# Designing a minibinder for a cupin domain

How can a small protein hold a site made largely of loops? This one, on a Bacteroidota cupin type-2 domain-containing protein, mixes greasy rings, charged side chains and exposed backbone. A binder has to cover nonpolar surface while finding partners for the polar groups it buries.

Target sequence: MKIIAIDKVDKKKVEMEGAHGAWKQLPLGSSDGAPVYSFRVFTVEQGGNTPFHSHPYEHMNFIIEGQGVIVDETGDERSVKAGDFVLVNPGEKHQYKNISTDKVFRMICGVPKEFE

Starting binder sequence: NVVEDREVRRLERRADRLARRLIREGYPVNYFISINPETRSVEIGFYMDEELKDEIPLARELYRTLRRLERRMRRLGYRVKFKEYPYKESLNAV

The 94-residue binder begins with its first helix against target Pro56, Pro90 and Phe115. Its first strand makes backbone hydrogen bonds to target Phe52 and Ser54, and its C-terminal tail reaches target Phe42 and His53.

All structures and binding outcomes here come from computation, and none has been measured. Each candidate is compared with the baseline, the best design up to that point.

Candidate 1. Is R20K with Y87L and A93K a gain, a loss or neutral for binding? Prediction: a large loss. In the baseline, helix residue Arg20 rests on target Pro90, while loop residues Tyr87 and Ala93 hydrogen-bond to target Glu114 and Lys24. Another lysine near Lys24 could be repelled, but the candidate has no reliable modelled position in which to check this.

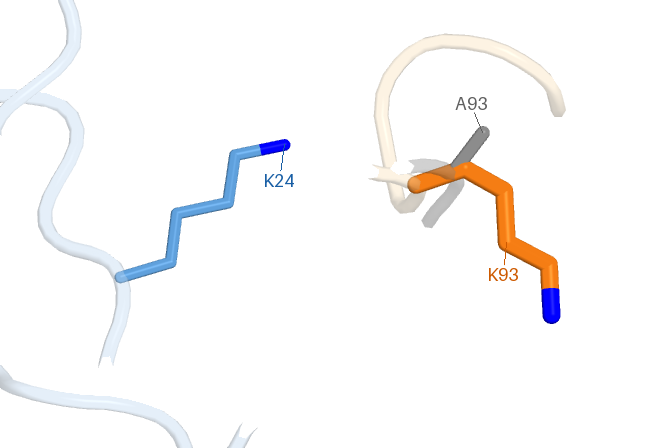
A93K beside target Lys24, with the old side chain gray, the new one orange and target residues blue, as in all the close-ups. These views use one predicted model apiece and draw its polar contacts as dashes; the text follows the consensus of the predictions, so the two can differ.

Candidate 2. Are R20E and A93L together good or bad for binding? Prediction: bad. One reverses a helix charge beside target Pro90, and the other enlarges a tail residue near target Lys24. The binder cannot be placed with confidence, so contacts cannot tell us which matters.

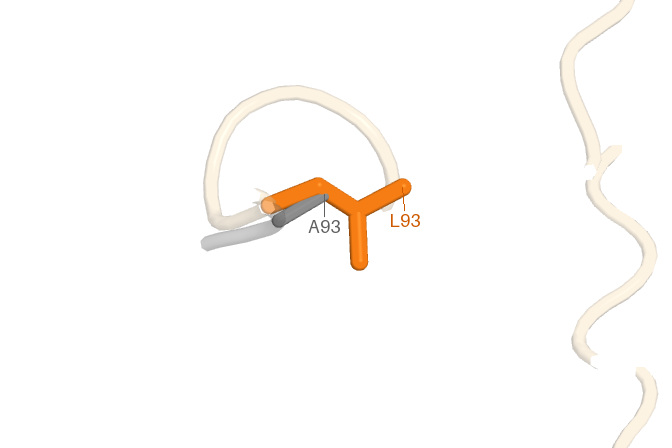
A93L, with no target residue near enough to draw.

Candidate 3. Should we expect D16T, A19V and A93L to boost binding? Prediction: yes, a boost is likely. On the helix, Thr16 trades aspartate's hydrogen bond to target Gly91 for contact with Pro56, and Val19 reaches target Phe115 as well as Pro56. Leu93 keeps its backbone bond to target Lys24 and adds contact with Met16. Better nonpolar coverage plausibly helps, and A93L is evidently tolerable in this company. All three replacements enter the baseline.

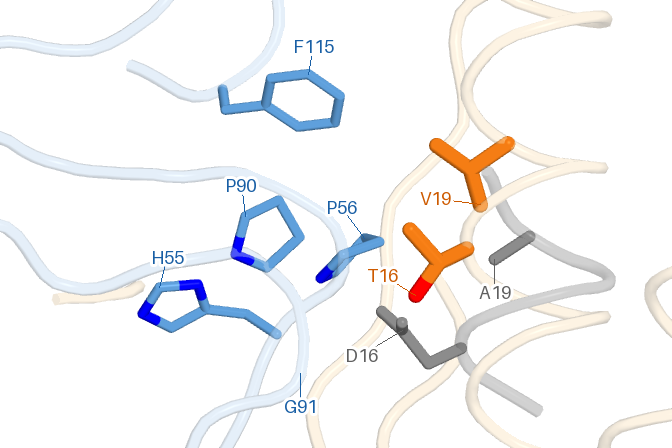
D16T and A19V with target His55, Pro56, Pro90, Gly91 and Phe115.

Candidate 4. Imagine the baseline with only N30L and Y87D changed: how would its affinity compare? Prediction: lower. On the first strand, Leu30 touches target Phe115 just as asparagine does, while Asp87 lacks tyrosine's hydrogen bond to the target Glu114 backbone. Binder Val19 also loses target Phe115, so the nearby helix may fit less snugly.

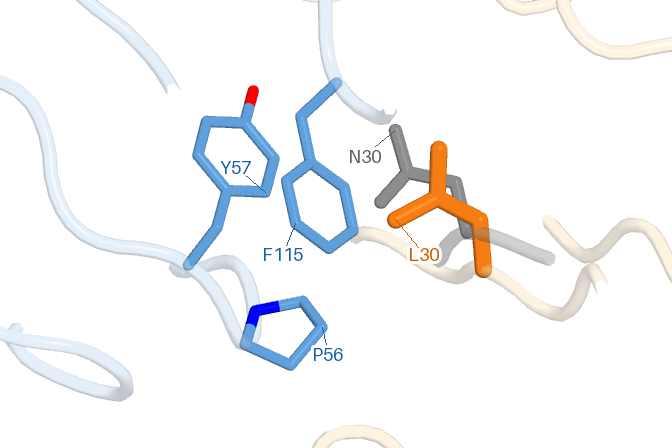
N30L with target Pro56, Tyr57 and Phe115.

Candidate 5. Would you label I35V with N92A a gain, a loss or neutral? Prediction: a gain. Strand residue Val35 keeps isoleucine's backbone bond to target Phe52 and its contacts with Phe52 and Lys93. Tail position 92 only grazes the target before and after. The contacts do not explain the improvement, but both replacements are carried forward.

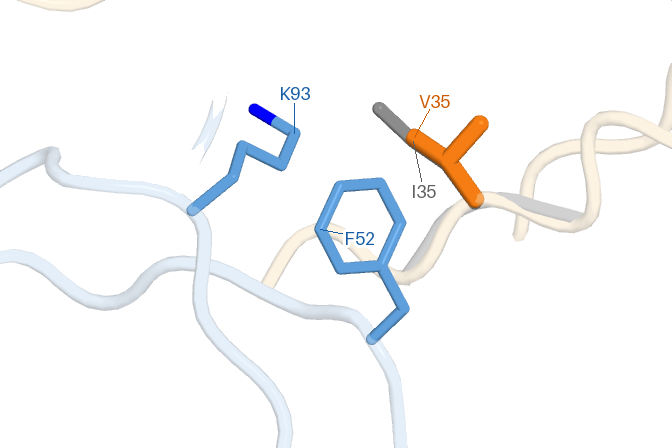
I35V with target Phe52 and Lys93.

Candidate 6. Good or bad for binding: E12Y with N30T? Prediction: very bad. Helix residue Glu12 hydrogen-bonds to target Ser54 and forms a salt bridge with Lys93, a charge pairing that tyrosine cannot reproduce. That is a plausible cost, though binder Asn30, beside target Phe115, changes too, and no dependable arrangement emerges.

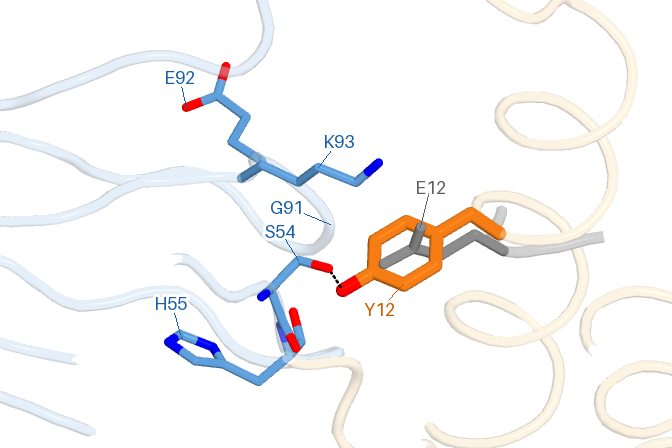
E12Y with target Ser54, His55, Gly91, Glu92 and Lys93.

Candidate 7. Are Y31W, F32V and S90T likely to strengthen binding? Prediction: yes. On the first strand, Tyr31 touches only target Pro56, whereas the broader Trp31 spans Ser54, His55 and Pro56. Val32 meets target His53 where phenylalanine meets Met16, and loop position 90 stays peripheral. Wider coverage of this target loop may be the benefit, and it comes despite binder Tyr87 losing its hydrogen bond. All three join the baseline.

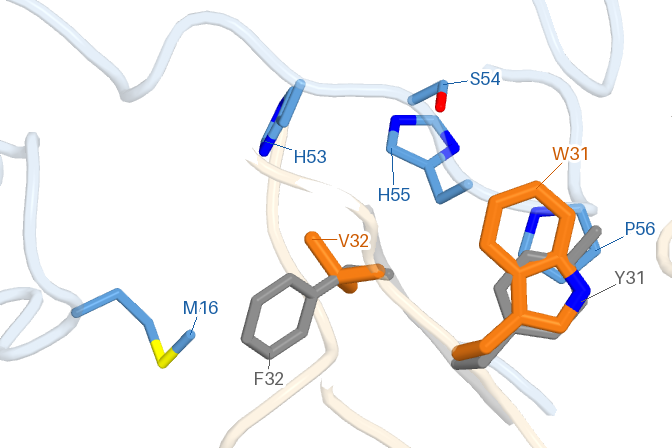
Y31W and F32V with target Met16, His53, Ser54, His55 and Pro56.

Candidate 8. Suppose the binder now differs only by E12N, W31M and K83R: what happens to its affinity? Prediction: it is far lower. Neutral Asn12 bonds to the target Gly91 backbone but gives up Ser54 and the Lys93 salt bridge. Met31 retains only target Pro56, and position 83, on the third strand, makes no lasting contact either way. Both the missing charge and the missing ring could contribute.

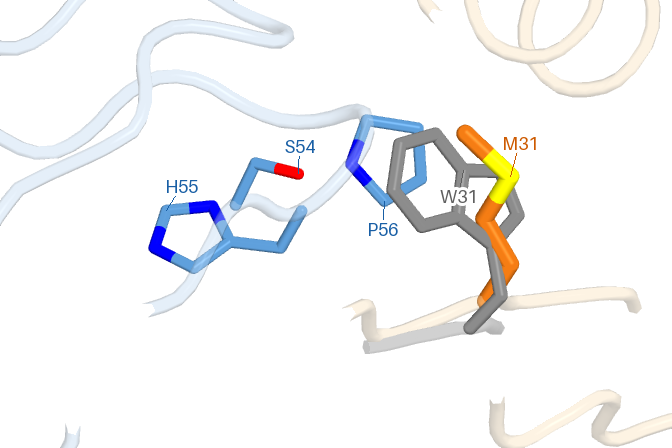
W31M with target Ser54, His55 and Pro56.

Candidate 9. Gain, loss or neutral: N30D, V35S and L93M? Prediction: a large loss. Asp30 brings a charge to a position facing target Pro56 and Phe115, and Ser35 shrinks the side chain beside target Lys93. Met93 replaces a leucine lying against target Met16 and His53. Each could be costly, but the modelled complex is too uncertain to say.

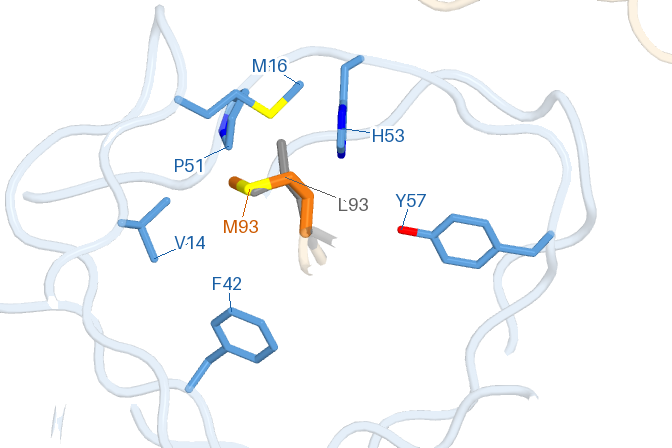
L93M with target Val14, Met16, Phe42, Pro51, His53 and Tyr57.

Candidate 10. Is the combination of R20F, A92I and V94I good or bad for binding? Prediction: very bad. Phe20 meets target Pro56, Tyr57 and Phe115 but forfeits the salt bridge that Arg20 makes with Glu58 in this baseline. Ile92 loses alanine's backbone bonds to target Lys24 and Arg40. Ile94 keeps target Phe42 and Tyr96 but exchanges His59 and Cys109 for Thr50 and Met107. Extra nonpolar bulk seems a poor trade for these polar links.

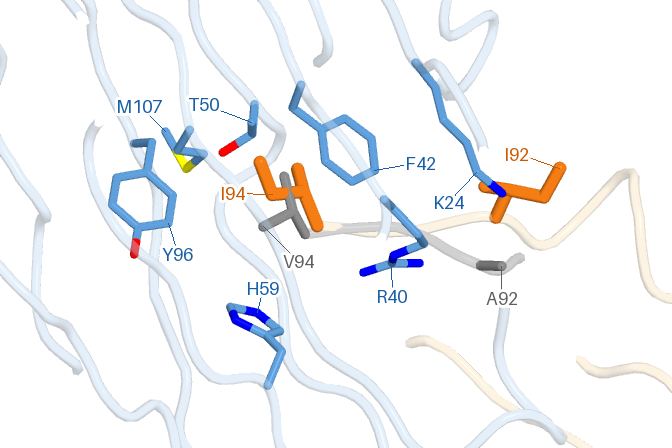
V94I and A92I with target Lys24, Arg40, Phe42, Thr50, His59, Tyr96 and Met107.

Candidate 11. Should we expect tighter binding from V19A, P37Y and L93T? Prediction: no, expect a decline. Ala19 no longer reaches target Phe115, and loop residue Tyr37 touches target Phe52 as proline does. Thr93 still hydrogen-bonds to target Arg40 and Tyr57 but loses Met16 and His53. Thinner nonpolar coverage at the helix and tail is a likely reason.

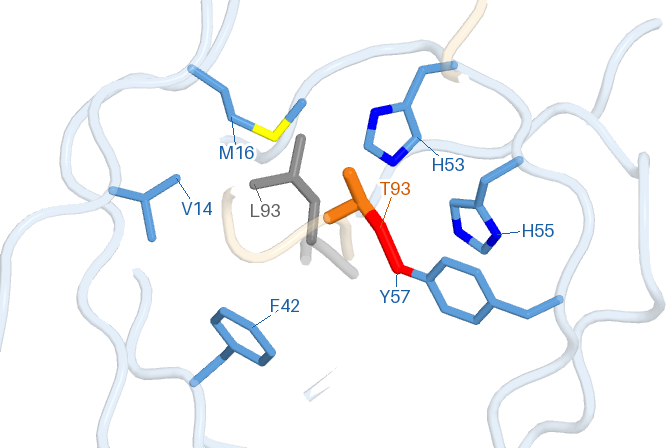
L93T with target Val14, Met16, Phe42, His53, His55 and Tyr57.

Candidate 12. Picture the baseline carrying W31F, V35I and A92N: how does its affinity compare? Prediction: it is lower. Phe31 keeps target Pro56 but not Ser54 or His55, while Ile35 keeps the backbone pairing and adds side-chain contact with target Phe52. Asn92 loses the backbone bonds to target Lys24 and Arg40. The smaller ring and a displaced tail may share the cost.

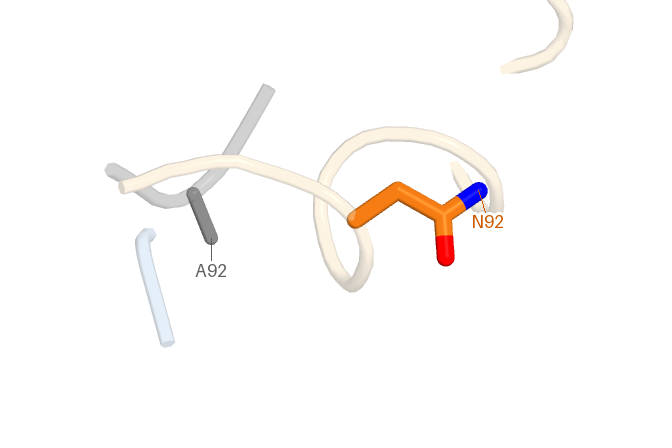
A92N, with the old binder overlaid on the new pose and no target residue close enough to draw.

Candidate 13. Do T16I, N30E and V94L amount to a gain, a loss or no change? Prediction: a large loss. Ile16 keeps threonine's contacts with target Pro56 and Pro90, while Glu30 adds target Tyr57 but brings charge to a largely nonpolar patch. Leu94 leaves target His59, Tyr96 and Cys109, and its backbone bonds to Arg40 and Tyr57 instead of His53. This suggests that the tail sits differently with a longer terminal side chain.

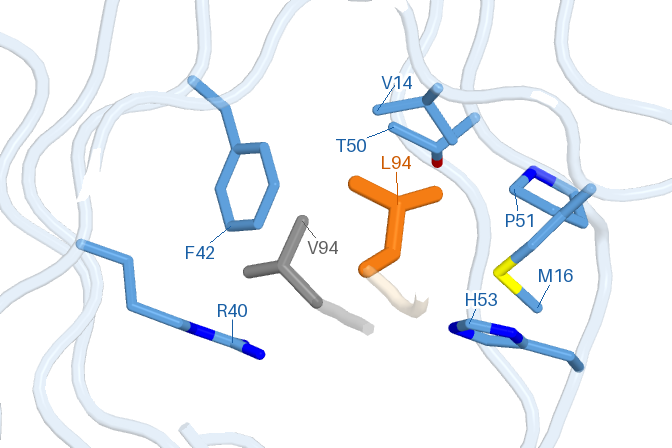
V94L, with the old binder overlaid on the new pose, among target Val14, Met16, Arg40, Phe42, Thr50, Pro51 and His53.

Candidate 14. Good or bad for binding: E12K with L91E? Prediction: very bad. Lys12 bonds to the target Gly91 backbone, losing Ser54 and replacing the attraction to Lys93 with a like charge. In the tail, Glu91 gives up leucine's contact with target Met16. Both changes appear to remove a well-matched partner.

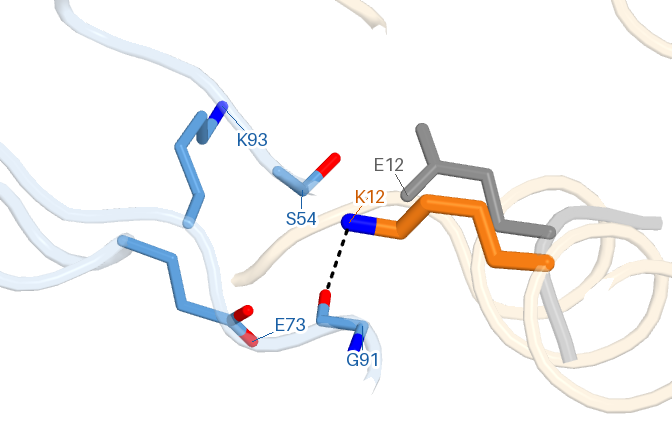
E12K with target Ser54, Glu73, Gly91 and Lys93.

Candidate 15. Will R9L and E12S improve binding? Prediction: no, expect a steep decline. Helix residue Arg9 only brushes target Glu73, and Leu9 makes no persistent contact. Ser12, short and uncharged, holds neither target Ser54 nor Lys93. The repeated pattern points to Glu12 as important, although it is never replaced alone.

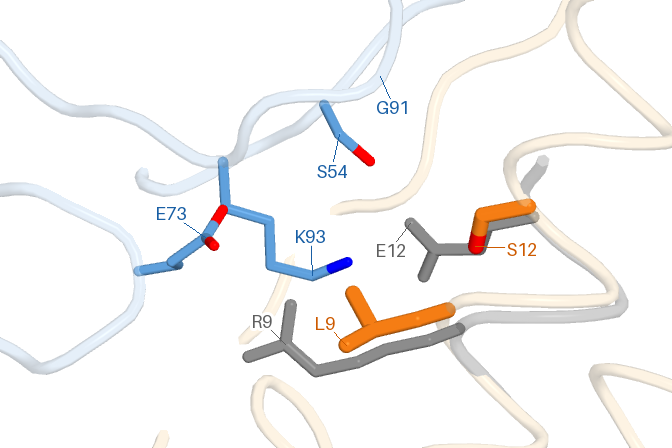
E12S and R9L with target Ser54, Glu73, Gly91 and Lys93.

Candidate 16. If only I33L and Y85V separate a binder from the baseline, how does its affinity compare? Prediction: far lower. Leu33 preserves the first strand's backbone bond to target Ser54, but Val85, on the third strand, loses tyrosine's contact with target Met16. Binder Ala92 and Leu93 also lose their bonds to target Arg40, so the damage may spread through the tail.

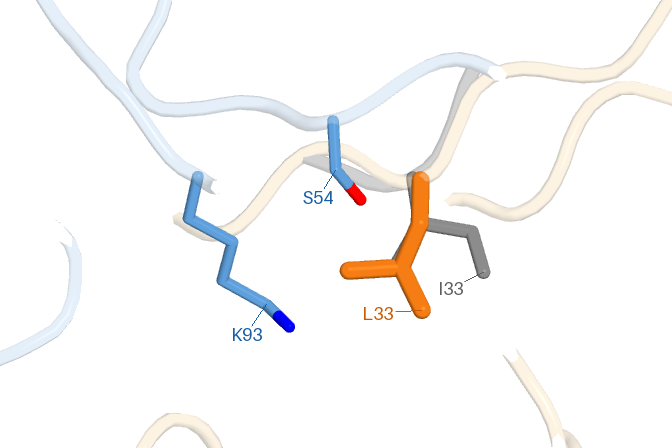
I33L with target Ser54 and Lys93.

Candidate 17. How would you label V19T, I23K and K81E: gain, loss or neutral? Prediction: a large loss. The more polar Thr19 keeps target Pro56 but loses Phe115. Along the helix, Lys23 keeps isoleucine's contacts and adds a salt bridge to target Glu114, while third-strand Glu81 loses lysine's bridge to target Glu17. The new charge pair apparently cannot cover the combined cost.

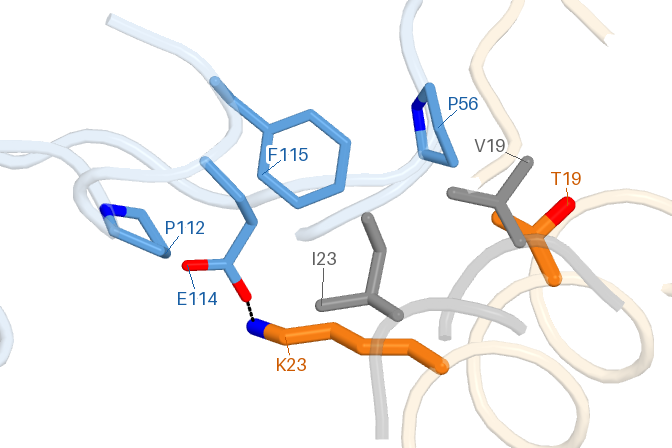
I23K and V19T with target Pro56, Pro112, Glu114 and Phe115.

Candidate 18. Are V29F, W31I and V32S good or bad for binding? Prediction: very bad. Loop position 29 only skims target Phe115 with either side chain. Ile31 retains just target Pro56, and Ser32 loses valine's contact with target His53. Again, a smaller residue at position 31 leaves part of the target loop uncovered, which may contribute.

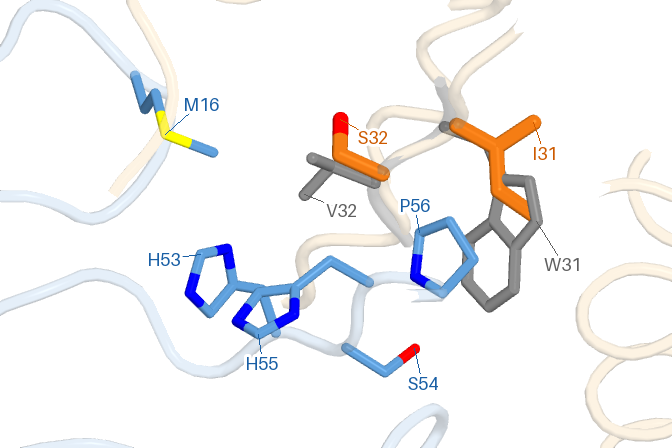
W31I and V32S with target Met16, His53, Ser54, His55 and Pro56.

Candidate 19. Should we expect a boost from I23A and Y85F? Prediction: no, expect a sharp drop. Ala23 hardly reaches target Phe115, whereas isoleucine lies against both Glu114 and Phe115. Phe85 lacks only a hydroxyl, yet loses target Met16, and binder Ala92 loses its backbone bonds to target Lys24 and Arg40. Weaker support at both helix and tail is plausible.

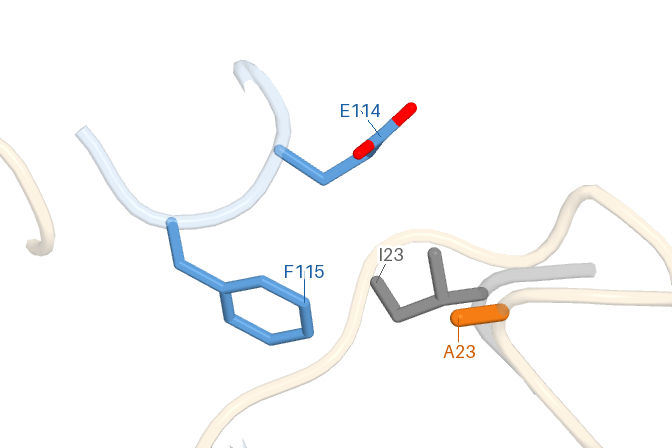
I23A with target Glu114 and Phe115.

The best design overall is candidate 7, which carries D16T, A19V, Y31W, F32V, I35V, S90T, N92A and A93L. It is predicted to bind far better than the starting design, with a confidently modelled interface.

Final binder sequence: NVVEDREVRRLERRATRLVRRLIREGYPVNWVISVNPETRSVEIGFYMDEELKDEIPLARELYRTLRRLERRMRRLGYRVKFKEYPYKETLALV

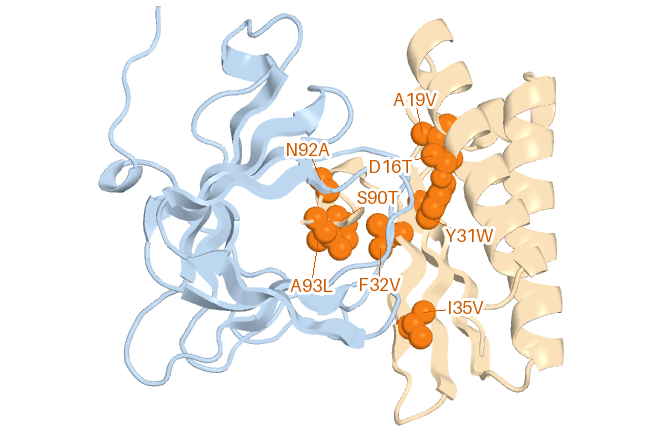
The whole final complex, with the target pale blue, the binder pale orange and side chains that differ from the start as orange spheres.

What, then, does this target want? Every candidate changes several residues, so preferences at single positions remain inferences. On the helix, the predictions favor Thr16, Val19 and Ile23 covering the patch around target Pro56 and Phe115. They also favor matched charges: binder Glu12 with target Lys93, Arg20 with Glu58 and, on the third strand, Lys81 with Glu17.

On the first strand, they favor a broad aromatic ring at position 31, a compact nonpolar residue at 32 and neutral Asn30, with Ile33 and Val35 pairing their backbones with target Ser54 and Phe52. Near the C-terminus, the preferred pattern is Tyr85, Leu91 and Leu93 against target Met16, a small Ala92 whose backbone reaches target Lys24 and Arg40, and Val94 among target Phe42, His59, Tyr96 and Cys109.

The predictions argue against removing the acid at binder position 12, adding one at 30, shrinking the side chains at 19, 23 or 31, and enlarging those at 92 or 94.